Interviewer: The target is a thioesterase domain-containing protein, with this sequence: MTFREPVDLAALNAASRDTLIEHLGIVFTEAGDDWLRATMPVDARTRQPYGLLHGGASVVLAETLGSSAGNLCVDMSTQICVGLEINANHLRAATQGLVTGTARAVHVGRSTHVWDITIENPAGKRVCVSRLTLAVVARSNG

The starting minibinder is: DDILKKILKSDSYSILIRITYGDDIVADITFAKKGKKVKVTGYAYKKDNPKNSAEGTVTGDVSNLKELEKKIFSFFFFFYFLIFFYFSSSSS

Folding the sequences together gives this model.
Amino acid sequence: MTFREPVDLAALNAASRDTLIEHLGIVFTEAGDDWLRATMPVDARTRQPYGLLHGGASVVLAETLGSSAGNLCVDMSTQICVGLEINANHLRAATQGLVTGTARAVHVGRSTHVWDITIENPAGKRVCVSRLTLAVVARSNG
Amino acid sequence: DDILKKILKSDSYSILIRITYGDDIVADITFAKKGKKVKVTGYAYKKDNPKNSAEGTVTGDVSNLKELEKKIFSFFFFFYFLIFFYFSSSSS
Repeated sequence: MTFREPVDLAALNAASRDTLIEHLGIVFTEAGDDWLRATMPVDARTRQPYGLLHGGASVVLAETLGSSAGNLCVDMSTQICVGLEINANHLRAATQGLVTGTARAVHVGRSTHVWDITIENPAGKRVCVSRLTLAVVARSNG
Repeated sequence: DDILKKILKSDSYSILIRITYGDDIVADITFAKKGKKVKVTGYAYKKDNPKNSAEGTVTGDVSNLKELEKKIFSFFFFFYFLIFFYFSSSSS
């Protein structure tokens, strides 16, 4: 099992309170052994000036999913995953409703992780594909 | 229904269902399974005052499926009444 423990979605969403995650309406909705899923609305919070889902908002969803999934794989009492690099390709416009992102592990190493994130519209069509690289760093010096 | 089938087929699975009541009350229902143990947690709150909240939890085991189903059904029934009484009686 890639994650250390079964995913506690209530805890993830509670931790998102008063952060950018809550501000954009991102909600963690589903998880398995090695994947994490969340939704994000397409509305005034996430739209760009011409009424389409902002590509940057998609990247926030992707980064949120990958970083959260990465931290589920480490002992948070001594380590934390921090973002190192993210890339994204925006493949399809979205104008309303919810988009759904799913993060899946590509590599979960001792010092680095690579996560794939796919974001889909309600019809299951790809809106964005993203890859996130995380660095695993020590927490005890803080 | 379909959630229970997913829970039973996997060693580890979690799902959250968000229900809104009118414009101001949110209820998050989470299902989490590890091995044979299942935990169902309900957390309801007001959007404009999230500290005004109510919560409930039930646990069960998939090895006794009929008992698990009864616990889940009773939990939904009780949690619905908890939301109704808590937020209705505290309405302003």

Designer: All structures and binding effects here are computed, not measured.

Interviewer: Does changing the binder's serine 12 to histidine, tyrosine 13 to glutamate and serine 14 to glycine improve recognition?

Designer: No, predicted recognition worsens, with no reliable pose. In the starting design, Tyr13 contacts target Glu30 and Trp35, while Ser14 hydrogen-bonds to the target's Val7 and Ala31 backbone. Glutamate might repel Glu30 and glycine might loosen the strand, but neither is tested alone.

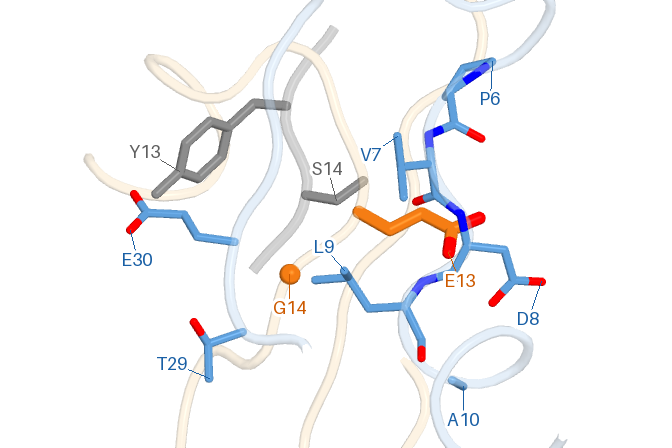
Tyrosine 13 to glutamate and serine 14 to glycine, overlaid on the earlier pose near target Val7, Leu9 and Glu30, with old side chains gray, new ones orange and the target blue. Dashes in these pictures mark polar contacts in a single prediction; the text counts only contacts that most of the models share.

Interviewer: Is the threonine 41 to serine mutant a better binder?

Designer: Yes, it is predicted to be far better and becomes the baseline. Thr41 had no steady contact on the third strand, whereas serine hydrogen-bonds to target Asp8. Binder Asp28 and Thr30 also gain contacts along target residues 8 to 10, so shedding a methyl group may let the sheet settle closer.

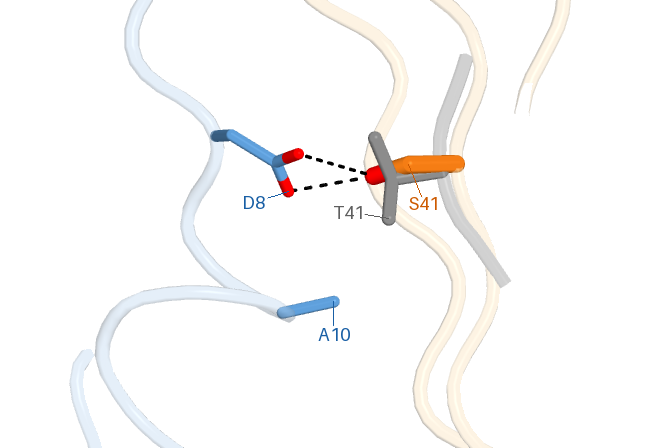
Threonine 41 to serine near target Asp8 and Ala10, with the old binder overlaid on the new pose.

Interviewer: Is proline 50 to serine a gain-of-affinity change?

Designer: No, predicted affinity is essentially unchanged, so proline stays. This loop position goes from resting against target Arg17 to grazing it, and binder Lys51 loses its salt bridge to target Asp18. Both contacts seem dispensable.

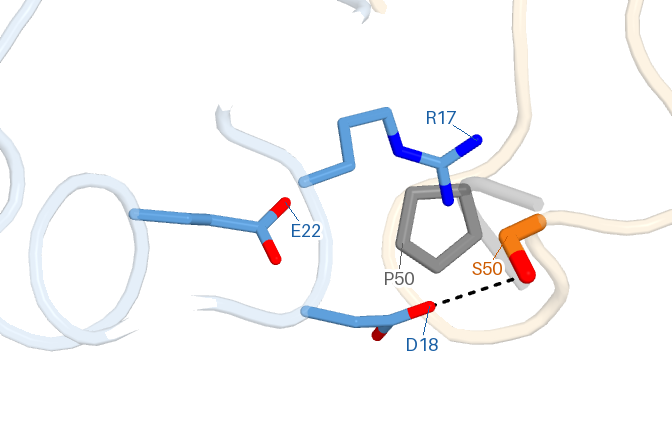
Proline 50 to serine near target Arg17, Asp18 and Glu22.

Interviewer: Would you expect leucine 16 to tyrosine to loosen the binder's hold?

Designer: Yes, the modelled hold loosens greatly, and no dependable pose emerges. Leu16, on the first strand, lies against target Leu9, Ala10 and Thr29 and pairs with Thr29's backbone. A bulky ring with a hydroxyl probably fits this largely nonpolar patch poorly.

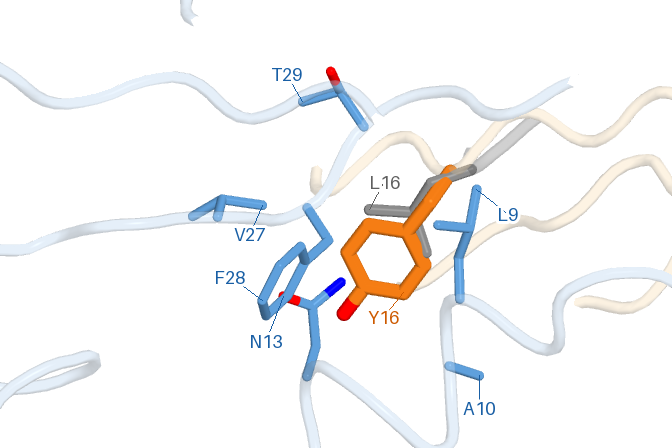
Leucine 16 to tyrosine near target Leu9, Ala10 and Thr29.

Interviewer: Would lysine 39 to histidine, tyrosine 45 to aspartate and lysine 51 to histidine make binding worse or better?

Designer: Worse, by prediction. The lysines' salt bridges to target Asp8 and Asp18 disappear. Asp45 forms one with target Arg17, replacing tyrosine's packing there, but that apparently cannot compensate.

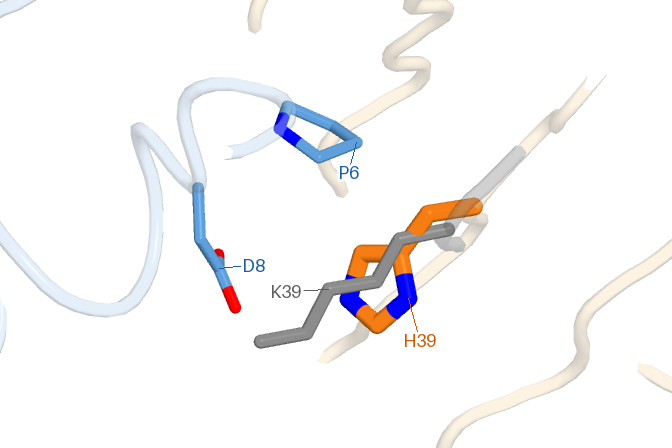
Lysine 39 to histidine near target Pro6 and Asp8.

Interviewer: Is asparagine 49 to aspartate likely to harm binding?

Designer: No, it is predicted to be neutral, and the baseline stands. Neither residue makes steady target contact from this loop, although binder Thr30 gains a hydrogen bond to target Asp8.

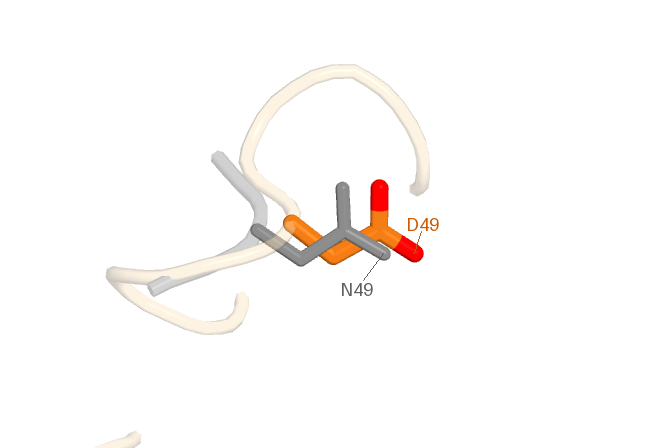
Asparagine 49 to aspartate, with no target residue near enough to draw.

Interviewer: Do tyrosine 13 to lysine, phenylalanine 31 to tyrosine and proline 50 to serine improve recognition?

Designer: Yes, predicted recognition improves, and all three carry forward. The pose shifts: Lys13 gives up tyrosine's contacts with target Glu30 and Trp35, pairs with the Ala31 backbone and meets Gly32 and Asp33. Binder Asp11 and Ser12 take over Trp35 and Glu30. Lysine plausibly suits this acidic region, since position 31 makes no steady contact and Ser50 alone was neutral, but that is an inference.

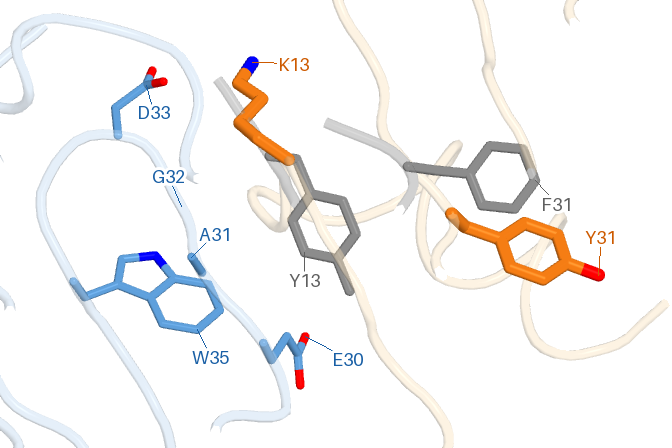
Tyrosine 13 to lysine and phenylalanine 31 to tyrosine, with target residues Glu30 to Asp33 and Trp35.

Interviewer: Does a mutant with lysine 6 to histidine, aspartate 11 to lysine and arginine 18 to threonine beat that baseline?

Designer: No, it is predicted to be a far poorer binder. All three positions let go of the target: Lys6 had a salt bridge to Glu30, Asp11 a hydrogen bond to Trp35, and Arg18 lay against Val27. Their individual costs can't be separated.

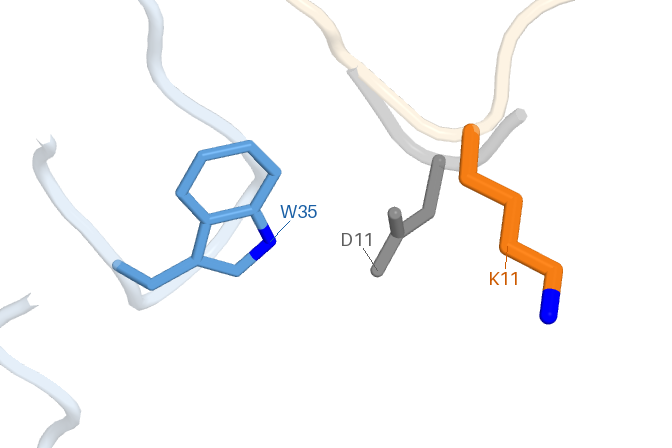
Aspartate 11 to lysine near target Trp35.

Interviewer: Does leucine 16 to arginine gain affinity?

Designer: No, predicted affinity falls sharply, and the pose becomes uncertain. Arginine would put a long, charged side chain where leucine meets target Leu9 and Thr29, and burying that charge is probably costly.

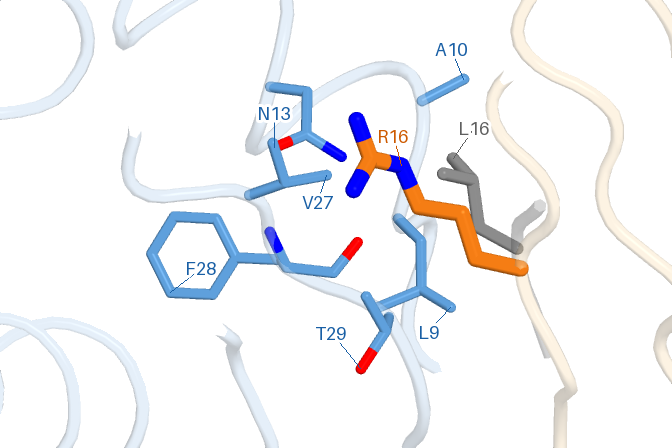
Leucine 16 to arginine, overlaid on the earlier pose near target Leu9, Ala10 and Thr29.

Interviewer: Would serine 12 to aspartate, arginine 18 to aspartate and serine 50 to valine loosen the hold?

Designer: Yes, the predicted hold is much looser, without a convincing pose. Ser12 hydrogen-bonded to target Glu30, which aspartate could repel. Asp18 would also lack arginine's long stem for packing against target Val27. Ser50 had only brushed target Arg17.

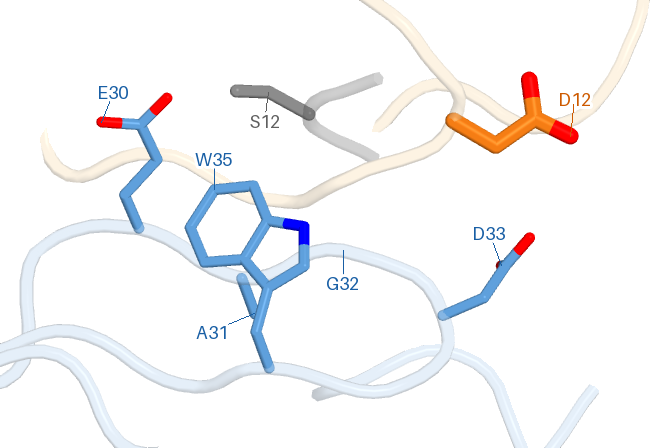
Serine 12 to aspartate, overlaid on the earlier pose near target Glu30, Asp33 and Trp35.

Interviewer: Would isoleucine 7 to leucine, leucine 16 to asparagine and threonine 57 to glutamate make things worse or better?

Designer: Much worse in the prediction, with no trustworthy pose. Only Leu16 had steady target contacts, so I suspect the polar asparagine beside target Leu9, though the other changes could disturb the binder's fold.

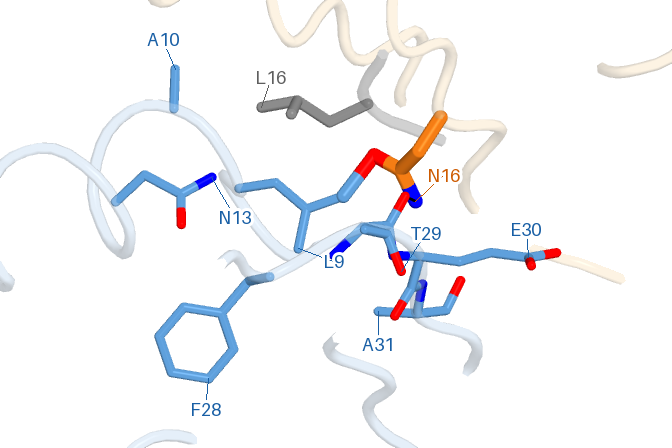
Leucine 16 to asparagine near target Leu9, Ala10 and Thr29.

Interviewer: Are serine 12 to alanine, tyrosine 43 to valine and aspartate 48 to glycine likely to be harmful?

Designer: No, they are predicted to be beneficial and form the new baseline. Ala12 drops the hydrogen bond to target Glu30 but still meets Trp35. The other two positions gain contacts where they had no steady ones: Val43 with target Ala10 and Ala14, and Gly48 through a backbone hydrogen bond to target Glu22. Smaller residues may allow a closer fit, even as binder Lys6 and Asp11 lose their contacts.

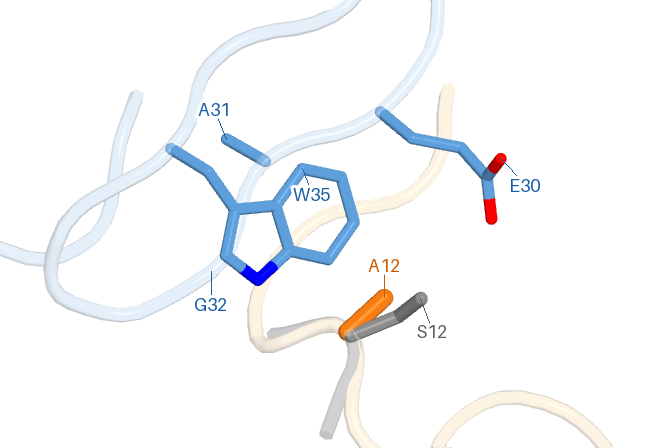
Serine 12 to alanine near target Glu30 and Trp35.

Interviewer: Do alanine 12 to serine, lysine 33 to histidine and tyrosine 45 to methionine improve recognition?

Designer: No, predicted recognition worsens greatly. Position 12 trades target Trp35 for a hydrogen bond to Asp33, and binder Lys13 moves to target Glu30, losing its backbone pairing with Ala31. That loss may matter. Met45 still meets target Ala14 and Arg17, and position 33 still only skims target Pro6, so their contacts explain little.

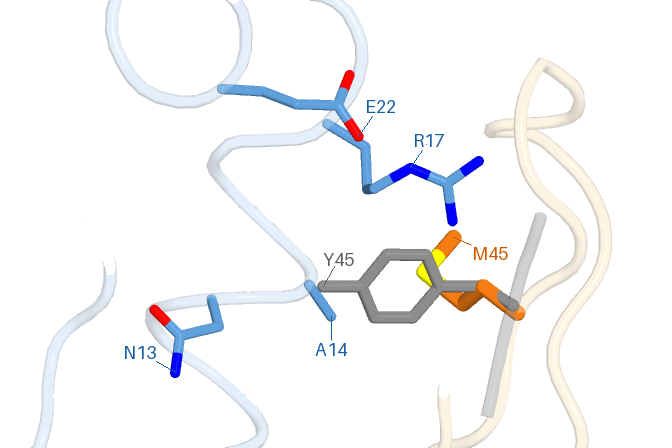
Tyrosine 45 to methionine near target Ala14 and Arg17.

Interviewer: Do lysine 13 to glycine, arginine 18 to tyrosine and lysine 34 to leucine give a better binder?

Designer: No, a far poorer one is predicted, with no reliable pose. The changes remove the lysines that form salt bridges with target Asp33 and Glu5, and replace the arginine against target Val27. Any of them could contribute.

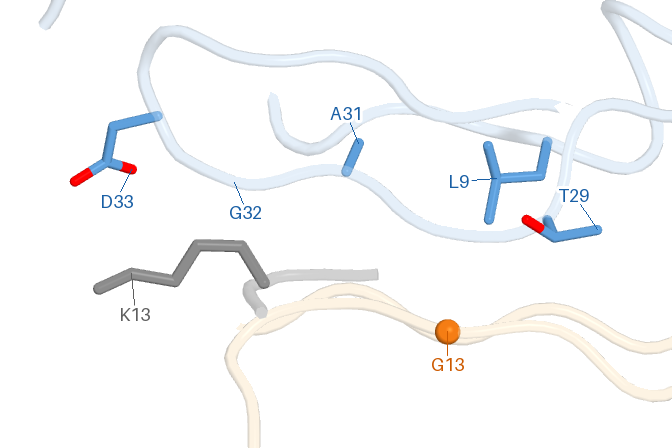
Lysine 13 to glycine, overlaid on the earlier pose near target Ala31, Gly32 and Asp33.

Interviewer: Do threonine 20 to tyrosine, threonine 30 to asparagine and asparagine 49 to aspartate gain affinity?

Designer: Yes, predicted affinity improves, and all three are kept. Thr30 hydrogen-bonded to target Asp8 and the Leu9 and Ala10 backbone. Asn30 instead bonds to the Val7 and Leu9 backbone, which suits an amide that both donates and accepts. It is the likeliest contributor, though not isolated: position 20 has no steady contact, and position 49 keeps its backbone bond to target Arg17.

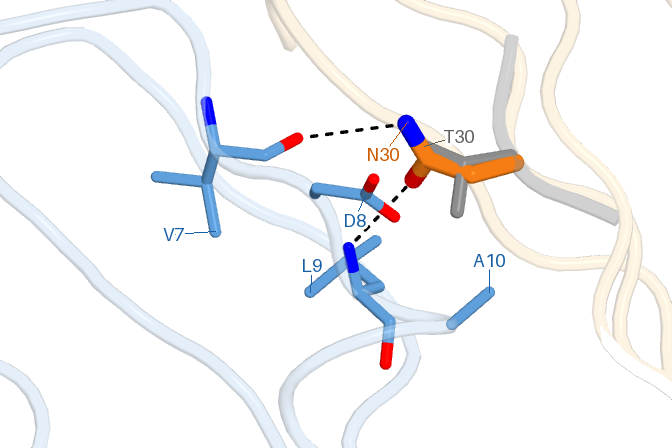
Threonine 30 to asparagine near target Val7, Asp8, Leu9 and Ala10.

Interviewer: Would leucine 16 to phenylalanine, arginine 18 to valine and tyrosine 45 to histidine loosen the hold?

Designer: Yes, the modelled hold loosens greatly. Phe16 keeps leucine's contacts and adds target Asn13 and Val27, but the pose shifts. Val18 loses target Val27, His45 loses Ala14 and Arg17, and binder Asp28 leaves target Ala10 and Asn13. The ring may crowd its neighbors, though the other changes could be responsible.

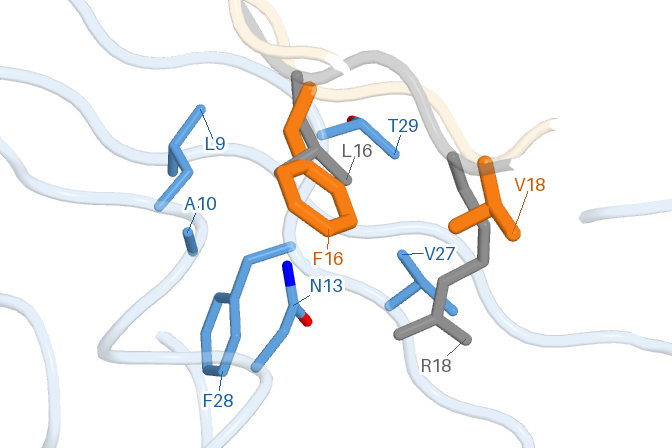
Leucine 16 to phenylalanine and arginine 18 to valine near target Leu9, Asn13 and Val27.

Interviewer: Which design comes out best?

Designer: The mutant that introduced Tyr20, Asn30 and Asp49. It has a confidently modelled interface and is predicted to bind far better than the start: DDILKKILKSDAKSILIRIYYGDDIVADINYAKKGKKVKVSGVAYKKGDSKNSAEGTVTGDVSNLKELEKKIFSFFFFFYFLIFFYFSSSSS

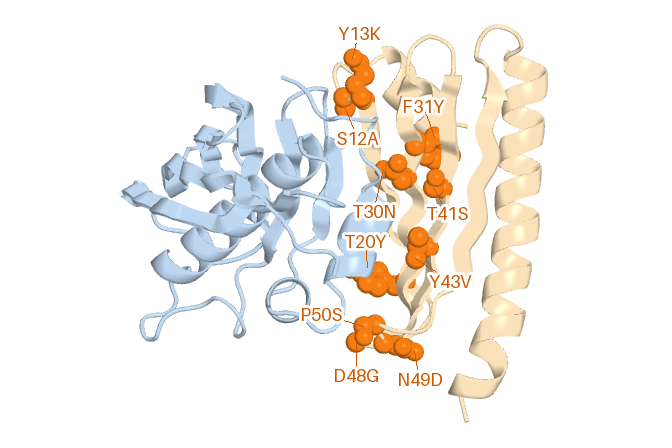
The final complex, with the target pale blue, the binder pale orange and side chains that differ from the start as orange spheres.

Interviewer: What does this target want from a binder?

Designer: The predictions favor a strand whose residues 13, 14 and 16 pair with the target's backbone at Ala31 and Thr29. Leucine at 16, against target Leu9 and Ala10, has the clearest support, since every mutant with an aromatic, polar or charged replacement fares far worse. Serine over threonine at 41 is the one isolated gain.

With less certainty, they favor binder Lys13 and Lys34 facing target Asp33 and Glu5, and Ser14 and Asn30 bonding to the backbone around target Val7. They also favor small residues at 12, 43 and 48, arginine at 18 against target Val27, and tyrosine at 45 against target Ala14 and Arg17. The things to avoid appear to be acidic side chains at 12 and 13, near target Glu30, and glycine in the pairing strand.